# Reshaping a minibinder for a Fibrobacter DUF2513 protein

The target, a DUF2513 domain-containing protein from Fibrobacter: MERDMDLVREILLDIESVPAGCDWEHKDYGRNEDTVYEHIQIMKQAGLVSGGIHEGSGGRFPVSVKITWNGYEFLDASRDSKVWNSVKQKAMDSGVSLTFDVLLNALKMAAQTLDKLF

The starting binder, 88 residues long: SKERTKQQIRDAVLLLRELKRLLQEAQAGVGGAAEAFRQQKERVMAAVRAADLEPGFAAFIVEQVRNMDTELGYAYIFHQLNKYKRSL

Computed backbone of the complex, before any changes:
């Protein structure tokens, strides 16, 4: 199943906005709760966040979800919307599967190229 | 009003965050933290009872706070309060 990389970026931006000493609370981001929780789980597997989704008799809920250093690197590289959309469009046009590593490298390369042109 | 209720939930969540901190101190054996933890439970429960929440939900949360003794228990209460707030 294809990952929603826009959702990943939106979640990271939202977690970044949480003040020190506070815990991230789930938001819907225009998607259903199960979709958001599944993305948190794959973001944890990719090393972008720590903590995770607890599954128990009371249902699923987030526990101590925080951005890792690698998550901040991804977020910083994806921060410019024009760079983000350009990289996604080029990947879609080429048929390249969007893994976090591939996308992160492409975003870093695109950001360096844009800086040199301006 | 819905905005007043959201603010009451935010206020309860601040008290709940302090309860989590006191739990951690009590588990670490910090002197006085166990008593402070019990007293903070009463403050959280009082805030939930005073909020303009659906009565069945308020009673449920009060019971969860009363029985809270782990960080997982905190995370559940935090989740439920914020989920309720989002639904308003």
């Amino acid at each position: 199943m294809e990952r929603d990389m826009d959702l990943v970026r939106e979640i990271l931006l939202d977690i970044e906005s949480v003040p020190a000493g506070c815990d991230w609370e789930h938001k819907d981001y225009g998607r259903n709760e199960d979709t958001v929780y599944e993305h948190i789980q794959i973001m944890k597997q990719a090393g972008l966040v720590s903590g995770g989704i607890h599954e128990g008799s009371g249902g699923r809920f987030p526990v101590s979800v925080k951005i890792t250093w690698n998550g901040y690197e991804f977020l910083d590289a994806s921060r410019d919307s024009k760079v983000w959309n350009s990289v996604k469009q080029k990947a879609m046009d080429s048929g390249v599967s969007l893994t976090f590593d591939v996308l992160l490298n492409a975003l870093k390369m695109a950001a360096q190229t844009l800086d040199k042109l301006f | 009003s819905k905005e007043r209720t959201k603010q009451q939930i935010r206020d309860a969540v601040l008290l709940l965050r302090e309860l989590k901190r006191l739990l951690q101190e009590a588990q670490a054996g910090v002197g006085g933290a166990a008593e402070a933890f019990r007293q903070q439970k009463e403050r959280v429960m009082a805030a939930v009872r005073a909020a303009d929440l659906e009565p069945g939900f308020a009673a449920f949360i009060v019971e969860q706070v009363r029985n809270m003794d782990t960080e997982l228990g905190y995370a559940y209460i935090f989740h439920q309060l914020n989920k309720y707030k989002r639904s308003l």

The site has two parts. One is a target loop running from G21 to K27, which includes the acidic D23 and E25. The other is a largely nonpolar patch formed by the target's strand residues H54, F61, P62 and V63, with G58 in a neighboring loop. The binder lays helix 4 across both, while R17 and K20 of its helix 1 reach the acidic loop.

All structures and binding effects here come from prediction, and none has been measured in a laboratory. Each variant makes swaps in the incumbent, the best binder so far, and is compared with it.

Variant 1. A75H, F78L and H79F all fall in helix 4, where A75 rests on target F61 and V63, F78 on target D23, W24 and E25, and H79 on target F61 and P62. Predicted affinity is lower. H75 adds a hydrogen bond to target S64 and F79 keeps the old contacts, but L78 reaches only D23. Reduced coverage of the loop may contribute, though the three effects can't be separated.

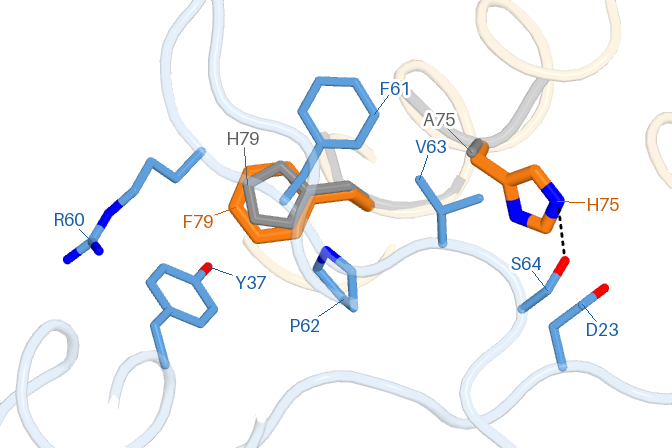
H79F and A75H near target F61, P62, V63 and S64, with old side chains in gray, new ones in orange and target residues in blue. The close-ups each come from a single predicted structure, whose polar contacts are dashed; only those that persist from model to model count as bonds in the text.

Variant 2. Y74F removes the hydroxyl from a tyrosine that lies against target D23 and hydrogen-bonds to it, and H79F again replaces the histidine on target F61 and P62. The result is a large predicted loss, with no reliable binding pose. Since F79 still allowed a pose in variant 1, suspicion falls on the missing hydroxyl.

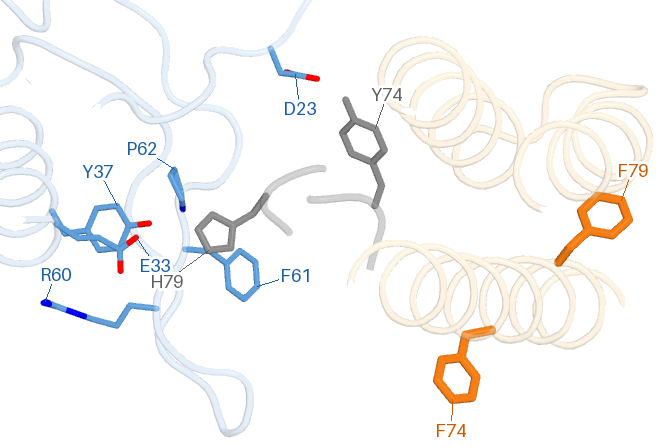
Y74F and H79F, overlaid on the earlier pose, with target D23, F61 and P62.

Variant 3. A75W enlarges the small residue on target F61 and V63, F78H changes the ring on target D23, W24 and E25, and K83Q alters a helix 4 position with no steady contact. The modelled interaction gets stronger, and all three swaps enter the incumbent. W75 spans target D23, F61, V63 and S64, plausibly linking the two parts of the site with its broad ring. H78 touches target D23 and E25, and Q83 grazes target E33. Binder R17 also gains a salt bridge to D23 and a hydrogen bond to the target's G21 backbone. No swap can be credited alone.

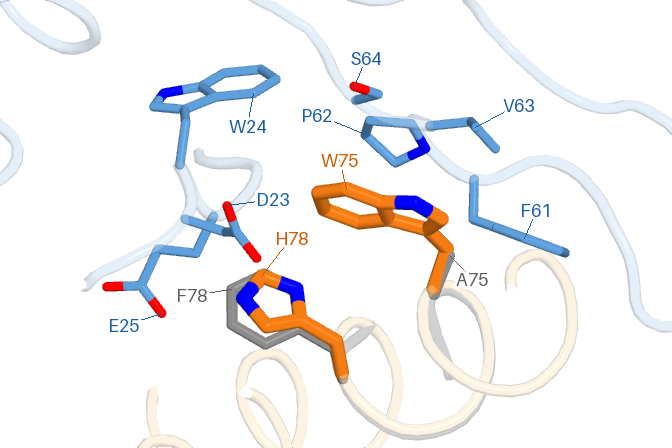
A75W and F78H with target D23, E25, F61, V63 and S64.

Variant 4. Y74H, W75Q and R86D replace the hydrogen-bond partner of target D23, the new tryptophan, and an arginine near the end of helix 4 that bonds to target H26 and touches K27. The calculation strongly disfavors the set and cannot place the binder with confidence. Less ring surface and an added negative charge near an acidic loop are both possible causes.

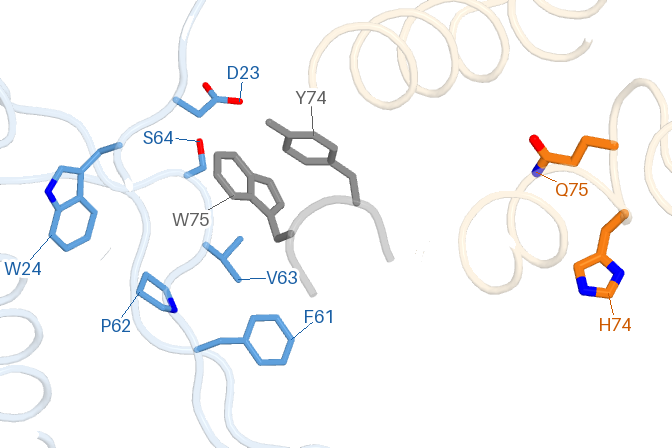
W75Q and Y74H, overlaid on the earlier pose, with target D23, F61 and V63.

Variant 5. R17H changes the arginine on target G21, C22 and D23, L72W the helix 4 leucine on target H54 and F61, and Y74K the tyrosine on D23. This variant is predicted to bind far worse, and its pose is uncertain. Lysine could pair with aspartate in principle, but may be a poor substitute for a packed ring, and tryptophan may crowd position 72.

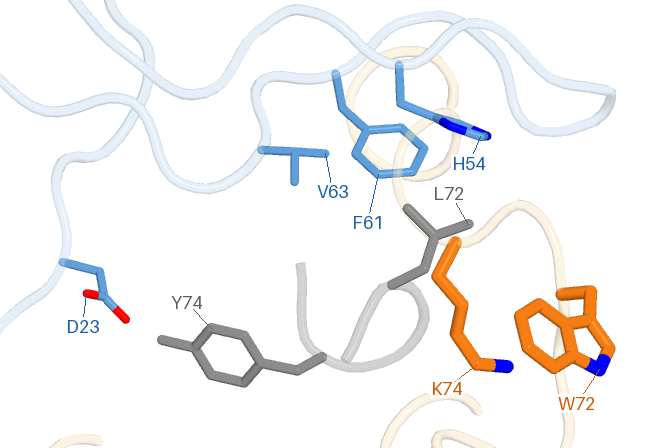
L72W and Y74K, overlaid on the earlier pose, with target D23, H54 and F61.

Variant 6. Y74H, H78Y and K85R run along the acidic loop, where Y74 bonds to target D23, H78 touches D23 and E25, and K85 forms a salt bridge with E25. Predicted affinity is much lower, and no dependable pose emerges. K85R preserves the charge, so the ring changes seem likelier culprits. Histidine at 74 may be too short to reproduce tyrosine's bond.

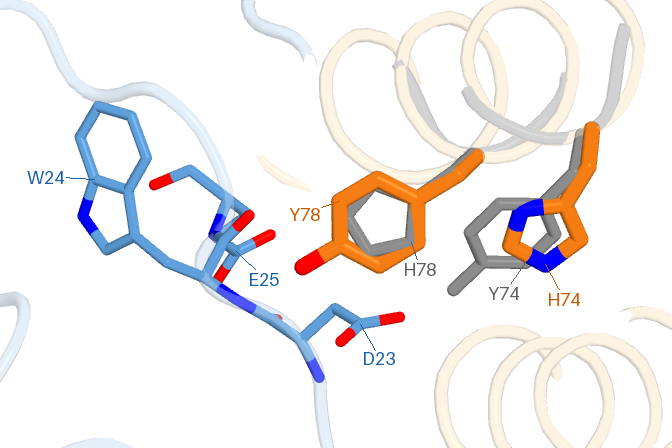
H78Y and Y74H, overlaid on the earlier pose, with target D23, W24 and E25.

Variant 7. L14Q and Q24R sit in helix 1, where L14 brushes target G21 and C22 and Q24 has no regular partner. W75Y shrinks the ring spanning target D23, F61, V63 and S64. The modelled interaction gets much weaker, leaving the binder's position unresolved. Tyrosine may cover too little surface, or a polar residue at 14 may unsettle the binder's own packing.

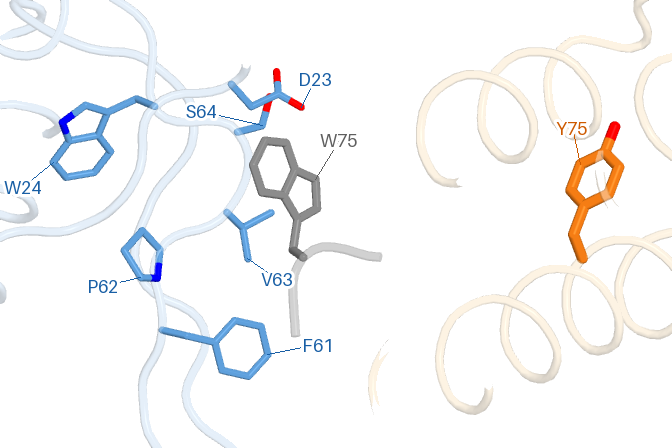
W75Y, overlaid on the earlier pose, with target D23, F61, V63 and S64.

Variant 8. Y76M alone replaces the helix 4 tyrosine lying on target G58 and F61. A large predicted loss follows, with no trustworthy pose. Methionine is hydrophobic but flexible, which suggests this spot wants a flat ring against the glycine and phenylalanine.

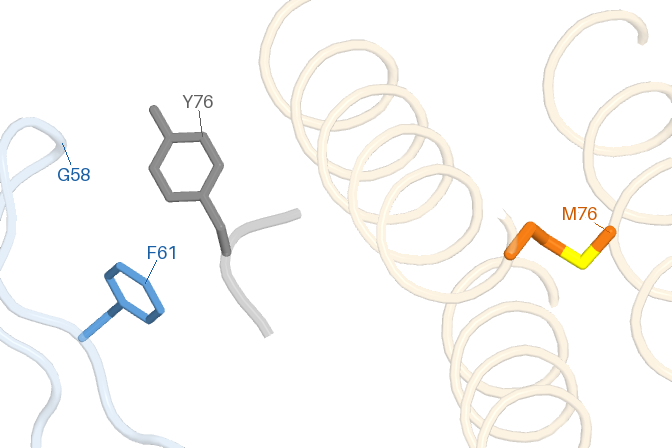
Y76M, overlaid on the earlier pose, with target G58 and F61.

Variant 9. R17I, Y76I and K85N remove the arginine bonded to target G21 and D23, the ring on target G58 and F61, and the lysine paired with target E25. The combination is heavily disfavored by the calculation, which finds no convincing arrangement. Losing Y76 could be enough, judging by variant 8, though two salt-bridge partners go as well.

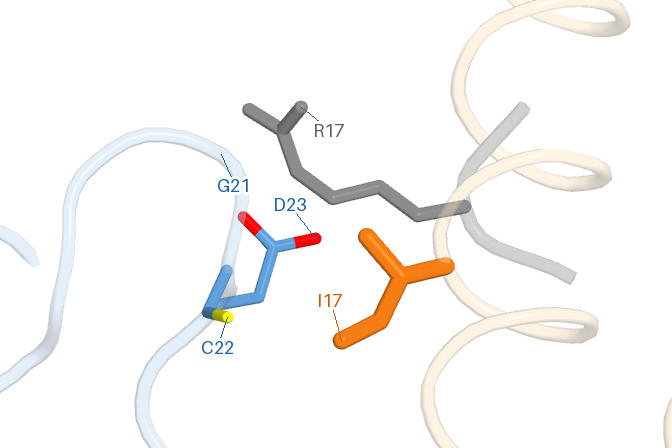
R17I, overlaid on the earlier pose, with target G21, C22 and D23.

Variant 10. W75R, H78V and R86Y replace the tryptophan spanning the site, the histidine on target D23 and E25, and the arginine on target H26 and K27. Predicted affinity is far lower, and the binder has no well-defined placement. A charged side chain probably suits target F61 and V63 poorly, but the other swaps may share the blame.

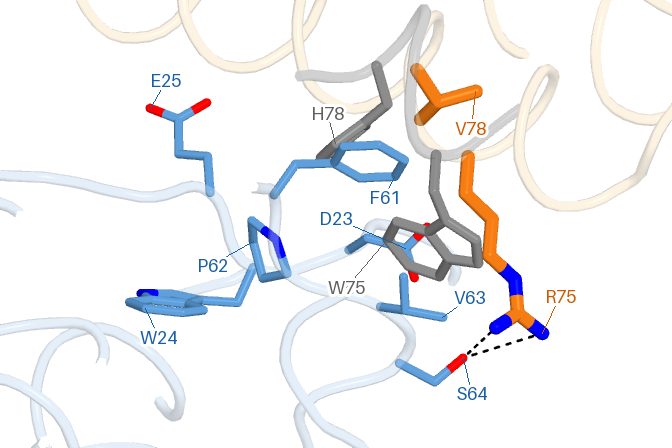
W75R and H78V with target D23, E25, F61 and V63.

Variant 11. L72D puts an acid in place of the leucine on target H54 and F61. The binder is predicted to bind much worse, without a credible pose. Burying a carboxylate against those rings would strip away its water, a likely cost on top of the lost hydrophobic contact.

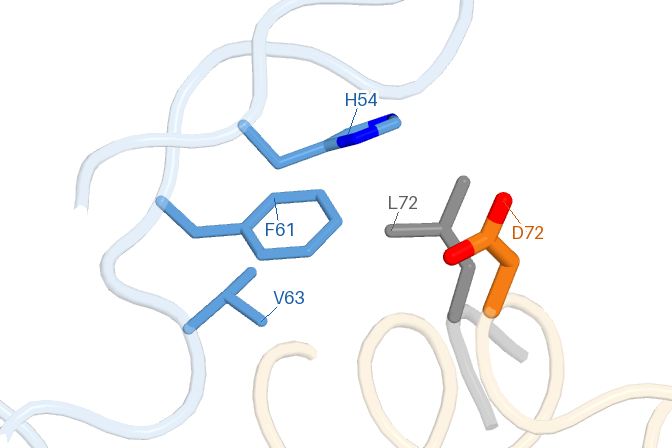
L72D with target H54, F61 and V63.

Variant 12. R17H, now on its own, replaces the arginine that touches target G21 and C22, bonds to the G21 backbone and forms a salt bridge with target D23. Predicted affinity is higher, and H17 is carried forward. It keeps the packing and the backbone bond but gives up the salt bridge. The contacts don't explain the gain, though they suggest that bridge is dispensable and that the trouble in variant 5 lay at 72 or 74.

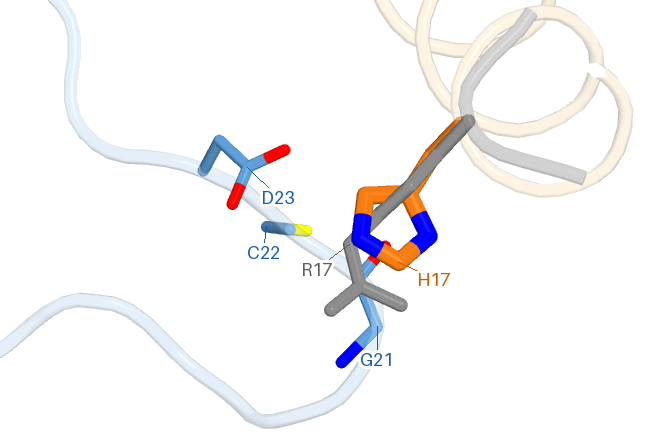
R17H with target G21, C22 and D23.

Variant 13. A12Q changes a helix 1 residue with no lasting target contact. Predicted affinity is essentially unchanged, so the incumbent keeps A12. The glutamine finds no steady partner either, as fits a position outside the interface.

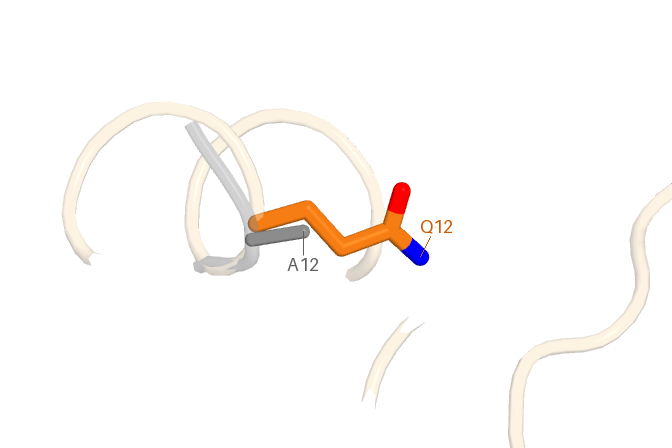
A12Q, with no target residue close enough to be drawn.

Variant 14. L14F enlarges the leucine at the edge of target G21 and C22, and Y74R replaces the tyrosine bonded to target D23. The modelled interaction weakens sharply, and the pose becomes unreliable. Positive charge may not make up for tyrosine's shape, although crowding at 14 could also be responsible.

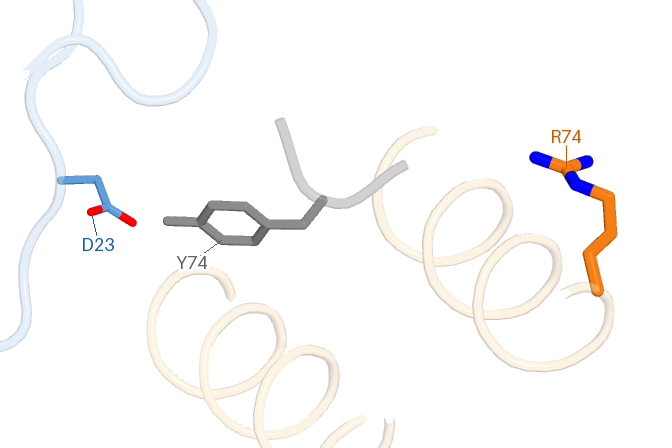
Y74R, overlaid on the earlier pose, with target D23.

Variant 15. E54D shortens a binder loop residue that makes no steady contact, and R86F replaces the arginine that touches target H26 and bonds to its backbone. The pair is favored by the calculation and joins the incumbent. F86 lies across target E25, H26 and K27, while binder H79 and Q83 both gain hydrogen bonds to E25. D54 still has no partner, so the ring probably helps seat the helix on the loop, though it isn't tested alone.

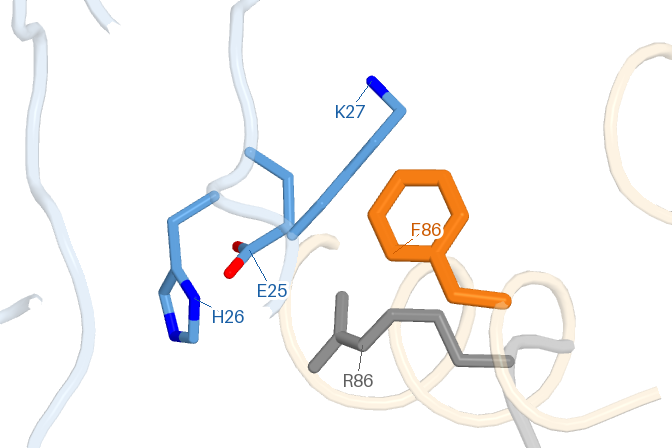
R86F with target E25, H26 and K27.

Variant 16. H79K replaces the histidine that bonds to target E25 and touches F61, and F86R restores arginine in place of the ring on target E25, H26 and K27. The predicted loss is large. R86 and binder K85 both form salt bridges with E25, and R86 regains its H26 backbone bond. However, K79 touches only F61, and Q83 loses its hold on E25 and the H26 backbone. The salt bridges apparently can't replace the packing and neutral hydrogen bonds.

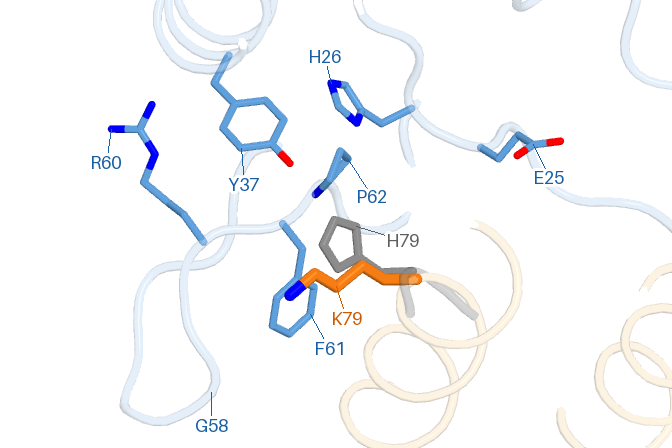
H79K with target E25, H26 and F61.

Variant 17. H79F, this time alone, changes the histidine that contacts target E25 and F61. Predicted affinity falls steeply, and no clear pose remains. Phenylalanine offers a ring but cannot hydrogen-bond to E25. The starting design lacked that bond, which may be why the same swap left a pose intact in variant 1.

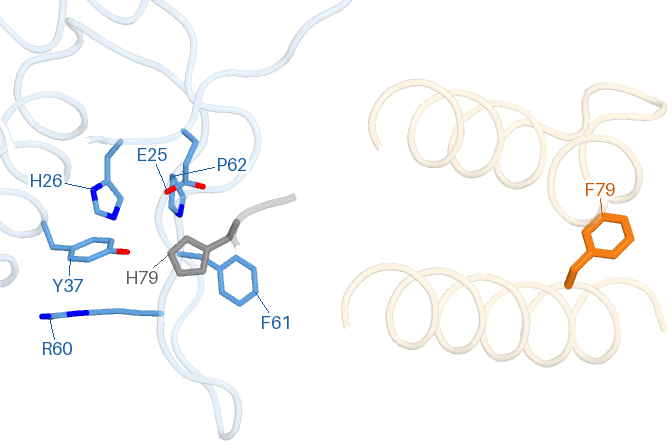
H79F, overlaid on the earlier pose, with target E25, F61 and P62.

Variant 18. Y74K, H79I and F86D replace the rings on target D23, on target E25 and F61, and on target E25 to K27. This variant is predicted to bind far worse and cannot be positioned with any certainty. It removes three rings and brings an acid close to E25, so several causes are plausible.

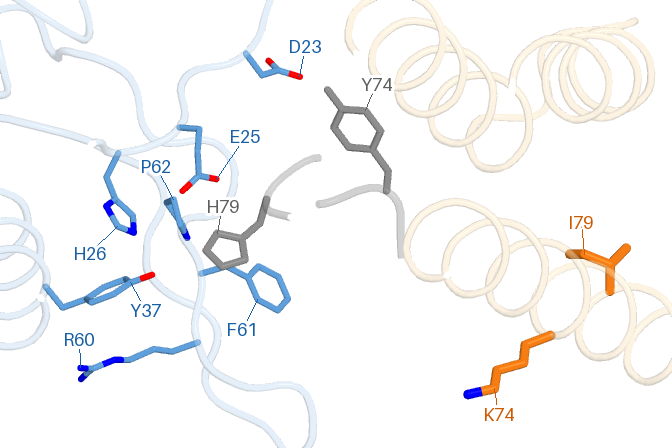
H79I and Y74K, overlaid on the earlier pose, with target D23, E25 and F61.

The best design overall is variant 15, which carries R17H, E54D, A75W, F78H, K83Q and R86F. It is predicted to bind far better than the starting binder, with a confidently modelled interface.

Its sequence: SKERTKQQIRDAVLLLHELKRLLQEAQAGVGGAAEAFRQQKERVMAAVRAADLDPGFAAFIVEQVRNMDTELGYWYIHHQLNQYKFSL

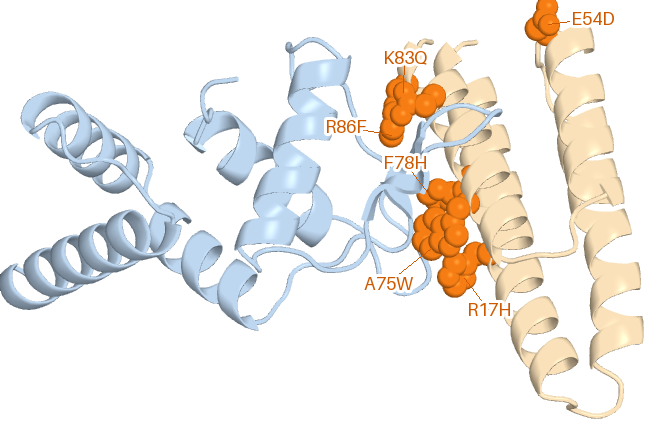
The final complex, with the target in pale blue, the binder in pale orange and side chains that differ from the start as orange spheres.

For this target, the predictions favor a helix 4 that covers both the F61 patch and the acidic loop. On the patch, they favor hydrophobic L72 against target H54 and F61, aromatic Y76 against target G58 and F61, and broad W75 reaching across to target D23. Single swaps support the first two, while W75 was only tested in combination.

Along the loop, the favored side chains mostly combine packing with hydrogen bonding: Y74 and H78 at target D23, H79 and Q83 at target E25, and H17 at the target's G21 backbone. Binder N82 rests on E25, F86 covers target E25 to K27, and K20 keeps a salt bridge to D23. Every variant that replaced Y74 was strongly disfavored, although each carried other swaps too.

The predictions argue against an acid at 72, giving up the ring at 76, or losing the hydrogen bond from 79. They also give little support to adding lysine or arginine simply because the loop is acidic, and instead favor side chains that fit closely against it.